The target is a type II toxin-antitoxin system VapC family toxin from a Dehalococcoidia bacterium.

Target sequence: MQPLKPWCVLDASTAVAWLSDVGDIGIWARRQLVARFPAAPDLVLYETSNALRSLALRDVVTWEQARAMQRELVGAQIATFPFPALATRTWELAPNLTTYDASYVALAELLEAPLITLDQRLARAPGVRCEIVAYAEGV

Starting minibinder sequence: MKIDTKKDIKEQLKELAEELKKEFPNLTESEVKSLLFREVAEQGLIGKDSIDAIIEIAAEVEKNK

Co-folded model of the target and the binder:
């Protein structure tokens, strides 16, 4: 049997970098996802699609590029998890994290998998029980 | 193993967990949970019922070692 490919959880920041960033951040994000089986709350699809829309509105990418990236997001087969399965733990984290951030943390805890994020503040959040792999310059 | 959606999903996940333990007797609760989640994800069956079942089944693995 092949070694088990480990789970990871990605948030929208990592998804946007994976889809759109041609520099070091994008290289880092794609490297994280090659090695692992990706999961996220279903929220990731909405947040990432909205971020791609914002890139097009700001002329960072063309609308054609943004549409292609959105199709790639949907086709990536990220394993999405419904909010009701995460709700109790998400609420326990509410004193210190937004519901959006807490949902990613709750899923990473459920799967016993690292949360891959660009948000260094999540790495310092009190009370989380998962590994957080955050992008750092020079990685 | 292909999960038949016309049958009880929890019972089929229990059978899968037992097969995994027979083939790999040293699997931890965490590893059983990870493999079961991967199976339901690959078959498009992630949902509250399958998630709750996997959590319960994995916990039974730890109690029975």
């Amino acid at each position: 049997m092949q070694p088990l490919k480990p789970w990871c959880v990605l948030d929208a920041s990592t998804a946007v970098a994976w889809l759109s960033d041609v520099g070091d951040i994008g290289i880092w994000a794609r490297r994280q996802l090659v090695a692992r089986f990706p999961a996220a709350p279903d929220l990731v699809l909405y947040e990432t699609s909205n971020a791609l829309r914002s890139l097009a509105l700001r002329d960072v990418v063309t609308w054609e590029q943004a549409r292609a990236m959105q199709r790639e997001l949907v086709g990536a087969q990220i394993a999405t998890f419904p909010f009701p399965a995460l709700a109790t733990r998400t609420w326990e984290l509410a004193p210190n994290l937004t519901t959006y951030d807490a949902s990613y943390v709750a899923l990473a805890e459920l799967l016993e998998a690292p949360l891959i994020t660009l948000d260094q503040r999540l790495a310092r959040a009190p009370g989380v029980r998962c590994e957080i792999v955050a992008y750092a310059e020079g990685v | 193993m292909k999960i038949d959606t016309k049958k009880d999903i929890k019972e089929q996940l229990k059978e899968l967990a037992e097969e995994l333990k027979k083939e790999f007797p040293n699997l931890t609760e965490s590893e059983v949970k990870s493999l079961l989640f991967r199976e339901v994800a690959e078959q498009g069956l992630i949902g509250k019922d399958s998630i709750d079942a996997i959590i319960e089944i994995a916990a039974e693995v730890e109690k029975n070692k």

Every structure and binding outcome described here is computed, not measured.

The first mutant combines F24L and F37T, and the pair is predicted to be harmless but no improvement, so the starting design remains the incumbent. In a binder loop, L24 gives up the contact that F24 makes with target M1. On helix 2, binder F37 lies against target W7, F81, L110 and L111, while the smaller threonine reaches only W7 and F81. The backbone hydrogen bond from binder S34 to target W7 also goes, and the contacts do not explain why these losses cost so little.

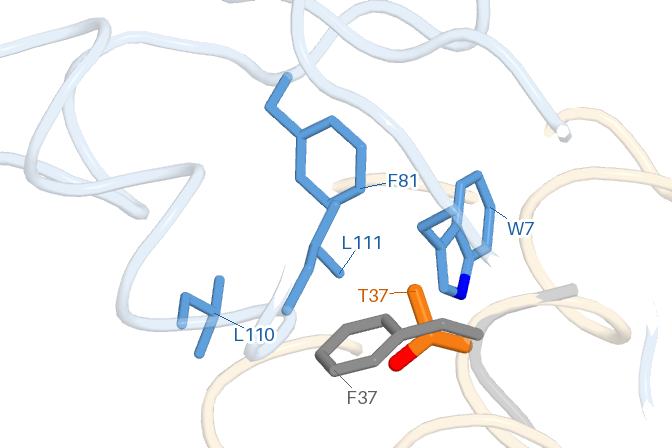
F37T beside target W7, F81, L110 and L111, with the old side chain gray, the new one orange and target residues blue. Only one of the repeated predictions is pictured each time, with dashes for its possible hydrogen bonds; the text follows the consensus of the predictions, so the two can differ.

K33M with I46L is far less likely to bind, by the model. In the incumbent, K33 on helix 2 forms a salt bridge with target E112 and a hydrogen bond to the backbone of target L110, while loop residue I46 rests on target A79, T80 and F81. Methionine removes the charge and leucine moves the side chain's branch point. The mutant cannot be placed reliably on the target, and either change could be responsible.

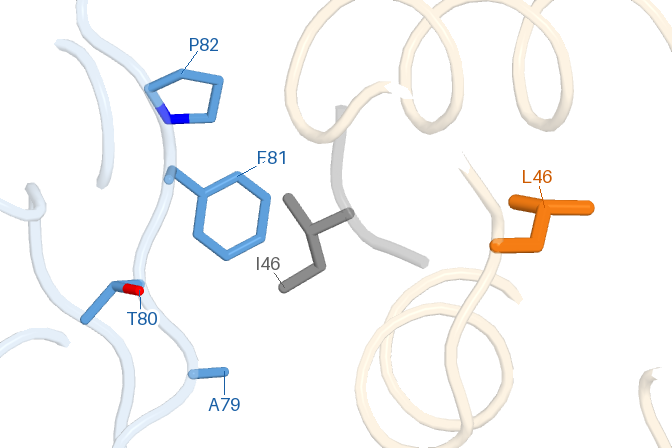
I46L laid onto the incumbent's pose, near target A79, T80, F81 and P82.

F37V alone is predicted to be harmless, and the incumbent stays. Valine keeps target W7, F81 and L111 but loses L110, which binder I51 now touches. A smaller hydrophobic side chain seems to cover this patch adequately without an aromatic ring.

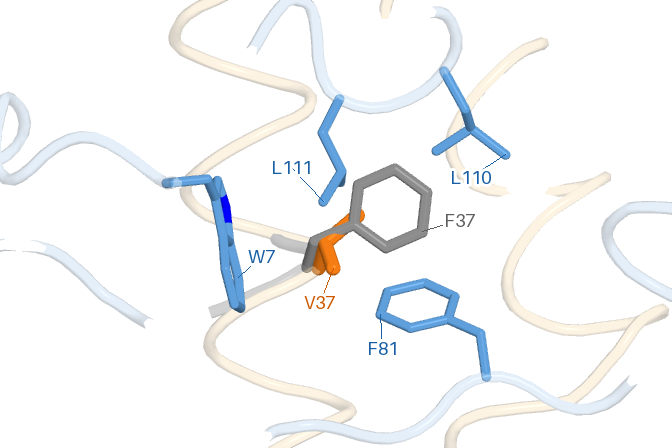
F37V with target W7, F81, L110 and L111.

K33I is predicted to destabilize the complex severely. Isoleucine can neither pair with target E112 nor donate a side-chain hydrogen bond to the target's L110 backbone, and no dependable binding arrangement emerges. Because this change comes alone, it suggests that the lysine's polar contacts anchor helix 2.

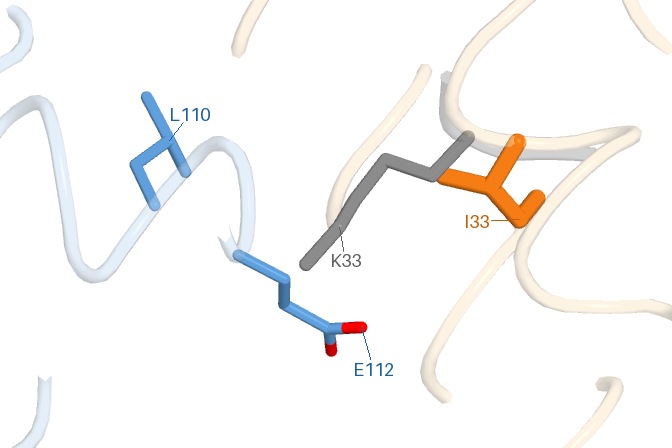
K33I next to target L110 and E112.

Together, F37Y and V61E are predicted to be very harmful, leaving the binder's position uncertain. Tyrosine brings a hydroxyl to the largely nonpolar patch of target W7, F81, L110 and L111. Binder V61, on helix 3, has no lasting contact with the target, though a charge there might disturb the binder's own fold. The two effects cannot be separated.

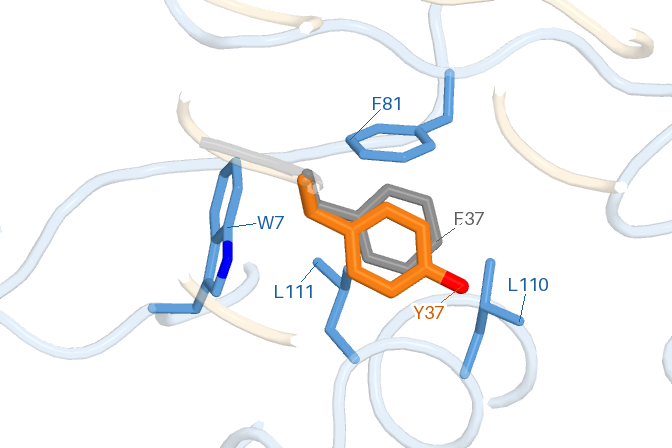
F37Y among target W7, F81, L110 and L111.

The mutant carrying K33L and A41I is much less likely to bind, by the model, and has no well-defined placement. Leucine removes the charged group that meets target E112. Further along helix 2, isoleucine adds bulk where A41 sits against the target's F37. Crowding is possible, but the K33I result suggests that losing the lysine is enough.

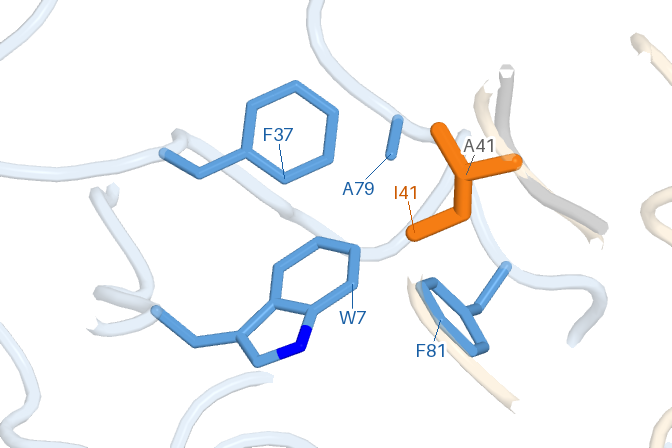
A41I superimposed on the incumbent's pose, with target W7, F37, A79 and F81.

Pairing K33L with R38W is predicted to destabilize the complex greatly. Binder R38, also on helix 2, leans on target F37, and tryptophan could in principle offer that ring an aromatic partner. With the lysine gone, however, the model finds no convincing complex, so this mutant says little about tryptophan itself.

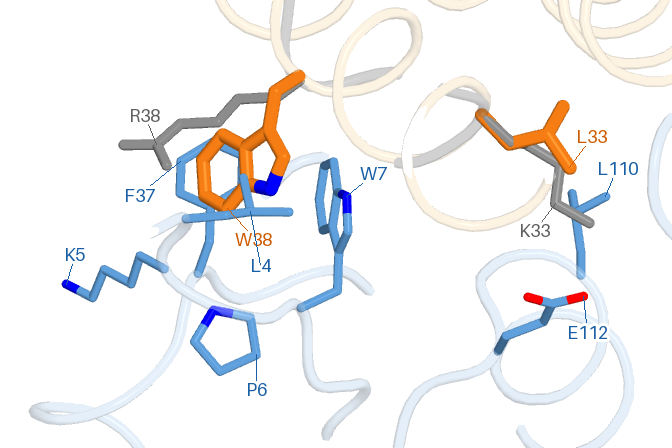
R38W and K33L laid onto the incumbent's pose, with target L4, K5, P6, W7, F37, L110 and E112.

L35F leaves the binder about as likely to bind, by the model, and is not kept. On helix 2, L35 touches target L4, and the larger ring holds that contact while extending to target M1. Both belong to the target's N-terminal loop, which may be too mobile to reward extra packing.

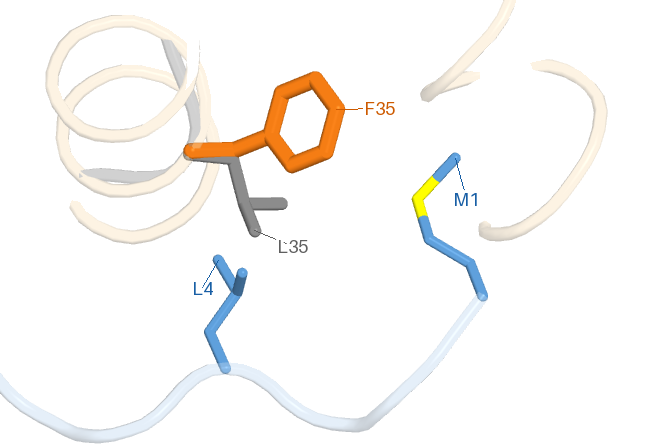
L35F near target M1 and L4.

A41V with I51S is predicted to be harmful. Binder V41 keeps target F37 and adds A79, which binder I46 loses. On helix 3, I51 fits against target F81, P82 and A85, whereas serine only grazes A85. Trading a hydrophobic side chain for a small polar one is a plausible cause, although A41V may contribute, and the backbone hydrogen bond from binder S34 to target W7 disappears too.

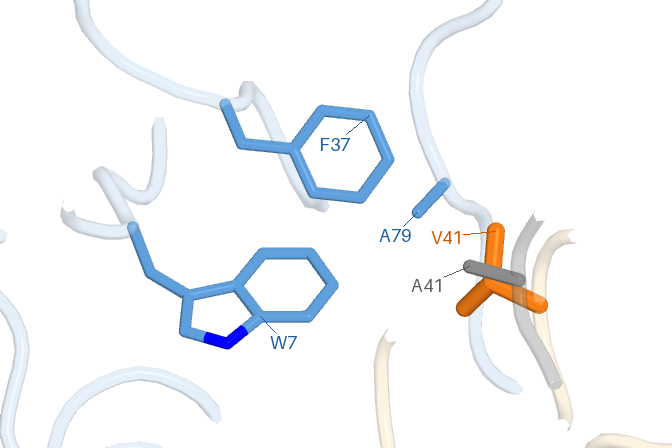
A41V with target W7, F37 and A79.

By the model, I46Y makes binding far less likely. The incumbent's isoleucine lies along the target strand at A79, T80 and F81, and with tyrosine there the binder finds no clear position. The long, rigid ring probably fits poorly in a spot suited to a compact aliphatic side chain.

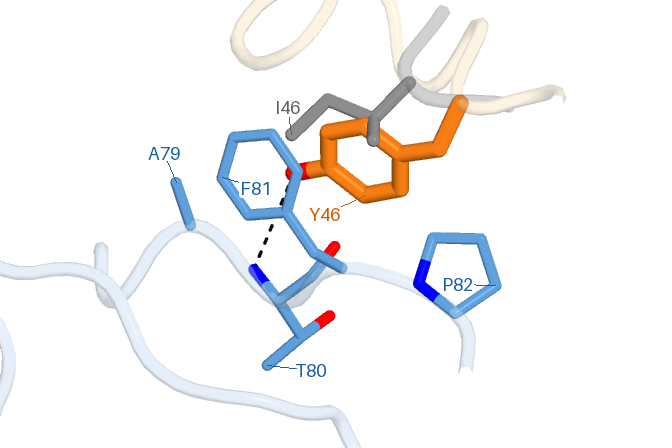
I46Y beside target A79, T80, F81 and P82.

I51V is predicted to stabilize the complex greatly, and this mutant becomes the incumbent. Valine keeps target F81 and A85 and exchanges P82 for L110, while binder K48 gains a contact with target A85. Removing one methylene group may let helix 3 settle more snugly against the target. Unlike the serine tried earlier, valine shrinks the side chain while keeping it branched and hydrophobic.

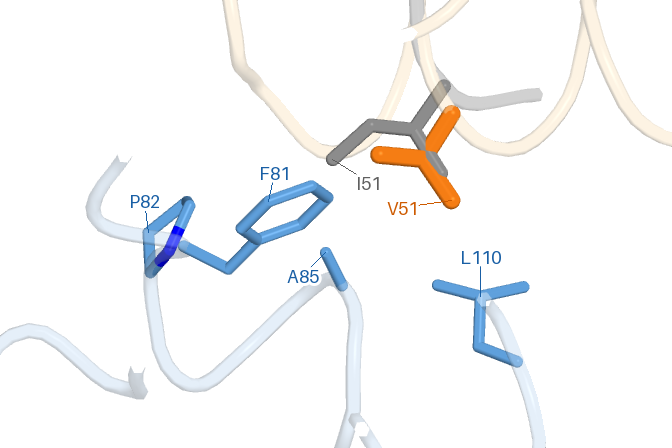
I51V with target F81, P82, A85 and L110.

On this new background, F24L and K48H together are predicted to be harmful. Binder L24 again lets go of target M1. On helix 3, K48 lies across target P84 and A85, but histidine touches only P84. Since F24L was tolerated in an earlier pair, suspicion falls on the histidine, though this mutant does not isolate it.

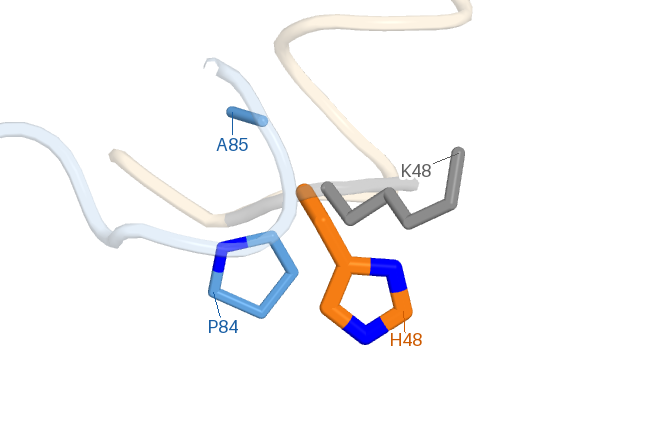
K48H next to target P84 and A85.

The prediction for F37M is that it is harmless, with no gain to displace the incumbent. Methionine meets target W7, F81, L110 and L111, just as phenylalanine does. Its flexible, nonpolar chain appears to mould to the same surface, further evidence that this position accepts several shapes.

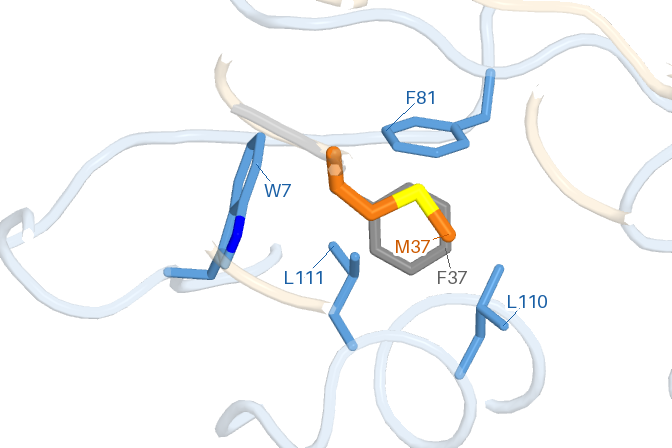
F37M among target W7, F81, L110 and L111.

Combining F37Y with V51I is predicted to destabilize the complex strongly. Binder Y37 loses target F81, while I51 touches the same residues as valine. Elsewhere, target L110 loses both its hydrogen bond from binder K33 and its contact with binder I55. Undoing I51V could account for the drop by itself, so tyrosine's share is unclear, even though both mutants containing it fare badly.

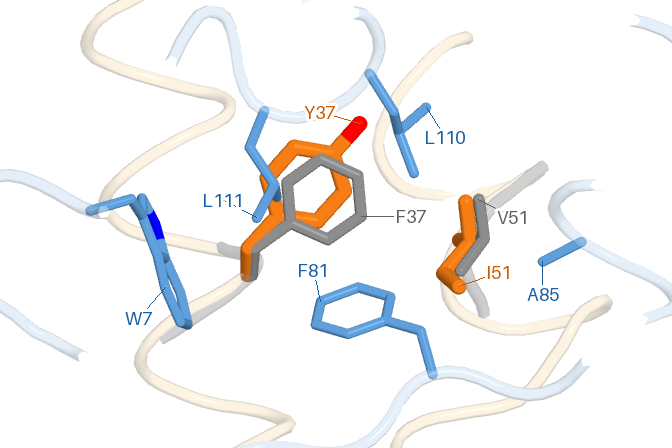
F37Y and V51I with target W7, F81, A85, L110 and L111.

K48Y is predicted to be very harmful. Like histidine, tyrosine keeps target P84 but misses A85, and here binder V51 also parts from target L110. The slender, flexible lysine seems to follow this surface better than either ring, although the loss of its positive charge could matter as well.

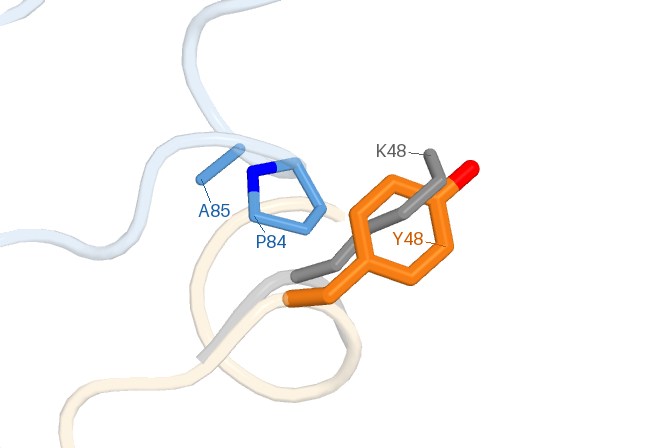
K48Y beside target P84 and A85.

With K33R, the design is less likely to bind, by the model. Arginine preserves the salt bridge to target E112, but loses the lysine's packing against that residue and its hydrogen bond to the target's L110 backbone. The complex remains defined, unlike those with an uncharged residue here. This suggests that positive charge does part of the work and lysine's geometry supplies the rest.

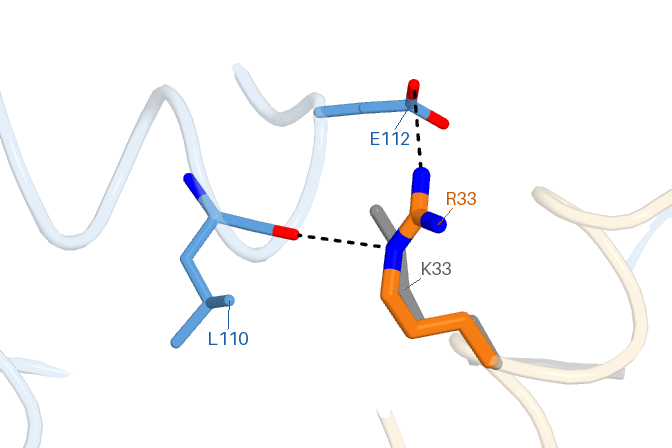
K33R with target L110 and E112.

R38L is predicted to destabilize the complex sharply. In the incumbent, R38 stretches over target W7 and F37 and donates a hydrogen bond to the backbone of target K5. Leucine is shorter and has no polar tip, and the mutant has no trustworthy placement. The position probably needs arginine's reach, its polar end or both.

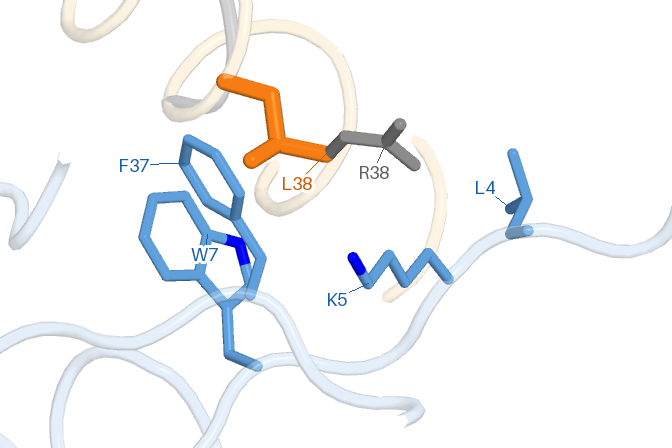
R38L overlaid on the incumbent's pose, near target L4, K5, W7 and F37.

G47S with I55V is predicted to be helpful, and both changes pass into the incumbent. In the binder loop before helix 3, serine only brushes target P82 and A85, as glycine does. On helix 3, V55 makes lighter contact with target L110 than I55 does. The contacts do not explain the gain. Serine might stiffen the loop, or valine might ease the fit of the helix, but neither is tested alone.

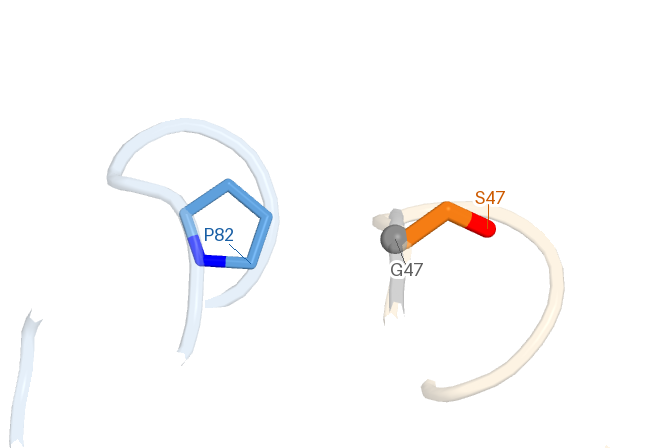
G47S near target P82.

The best design overall carries G47S, I51V and I55V. By the model, it is far more likely to bind than the starting design, and its interface is predicted with confidence.

Final sequence: MKIDTKKDIKEQLKELAEELKKEFPNLTESEVKSLLFREVAEQGLISKDSVDAIVEIAAEVEKNK

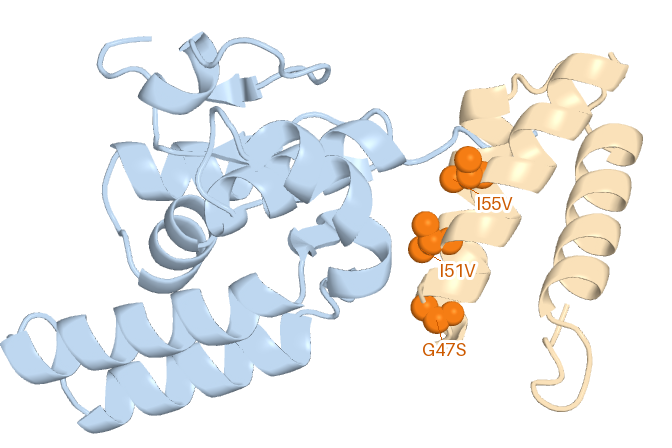
The whole final complex, with the target pale blue, the binder pale orange and the side chains from G47S, I51V and I55V as orange spheres.

The predictions favor a binder that covers the target's nonpolar surface around W7, F81, L110 and L111 and secures it with specific polar contacts from helix 2. Binder position 33 calls for lysine, which engages both target E112 and the L110 backbone. Arginine is a poorer substitute, and hydrophobic residues are best avoided. Position 38 favors arginine over leucine against target F37. Binder S30 and S34 form hydrogen bonds with target E112 and W7 respectively, though neither is varied, and binder A41 touches target F37, with larger residues tried only in pairs.

At binder position 37, phenylalanine, methionine and valine serve about equally in the model, while tyrosine remains suspect. Extra bulk at position 35, facing the target's N-terminal loop, brings no predicted benefit.

Along the binder's loop and helix 3, the predictions favor isoleucine at 46 against target A79 and F81, and lysine at 48 across target P84 and A85, with aromatic replacements to be avoided at both. Serine at 47 and valine at 55 are favored as a pair. The clearest predicted gain comes at position 51, where target F81, A85 and L110 are best met by valine, a side chain that is small but still hydrophobic.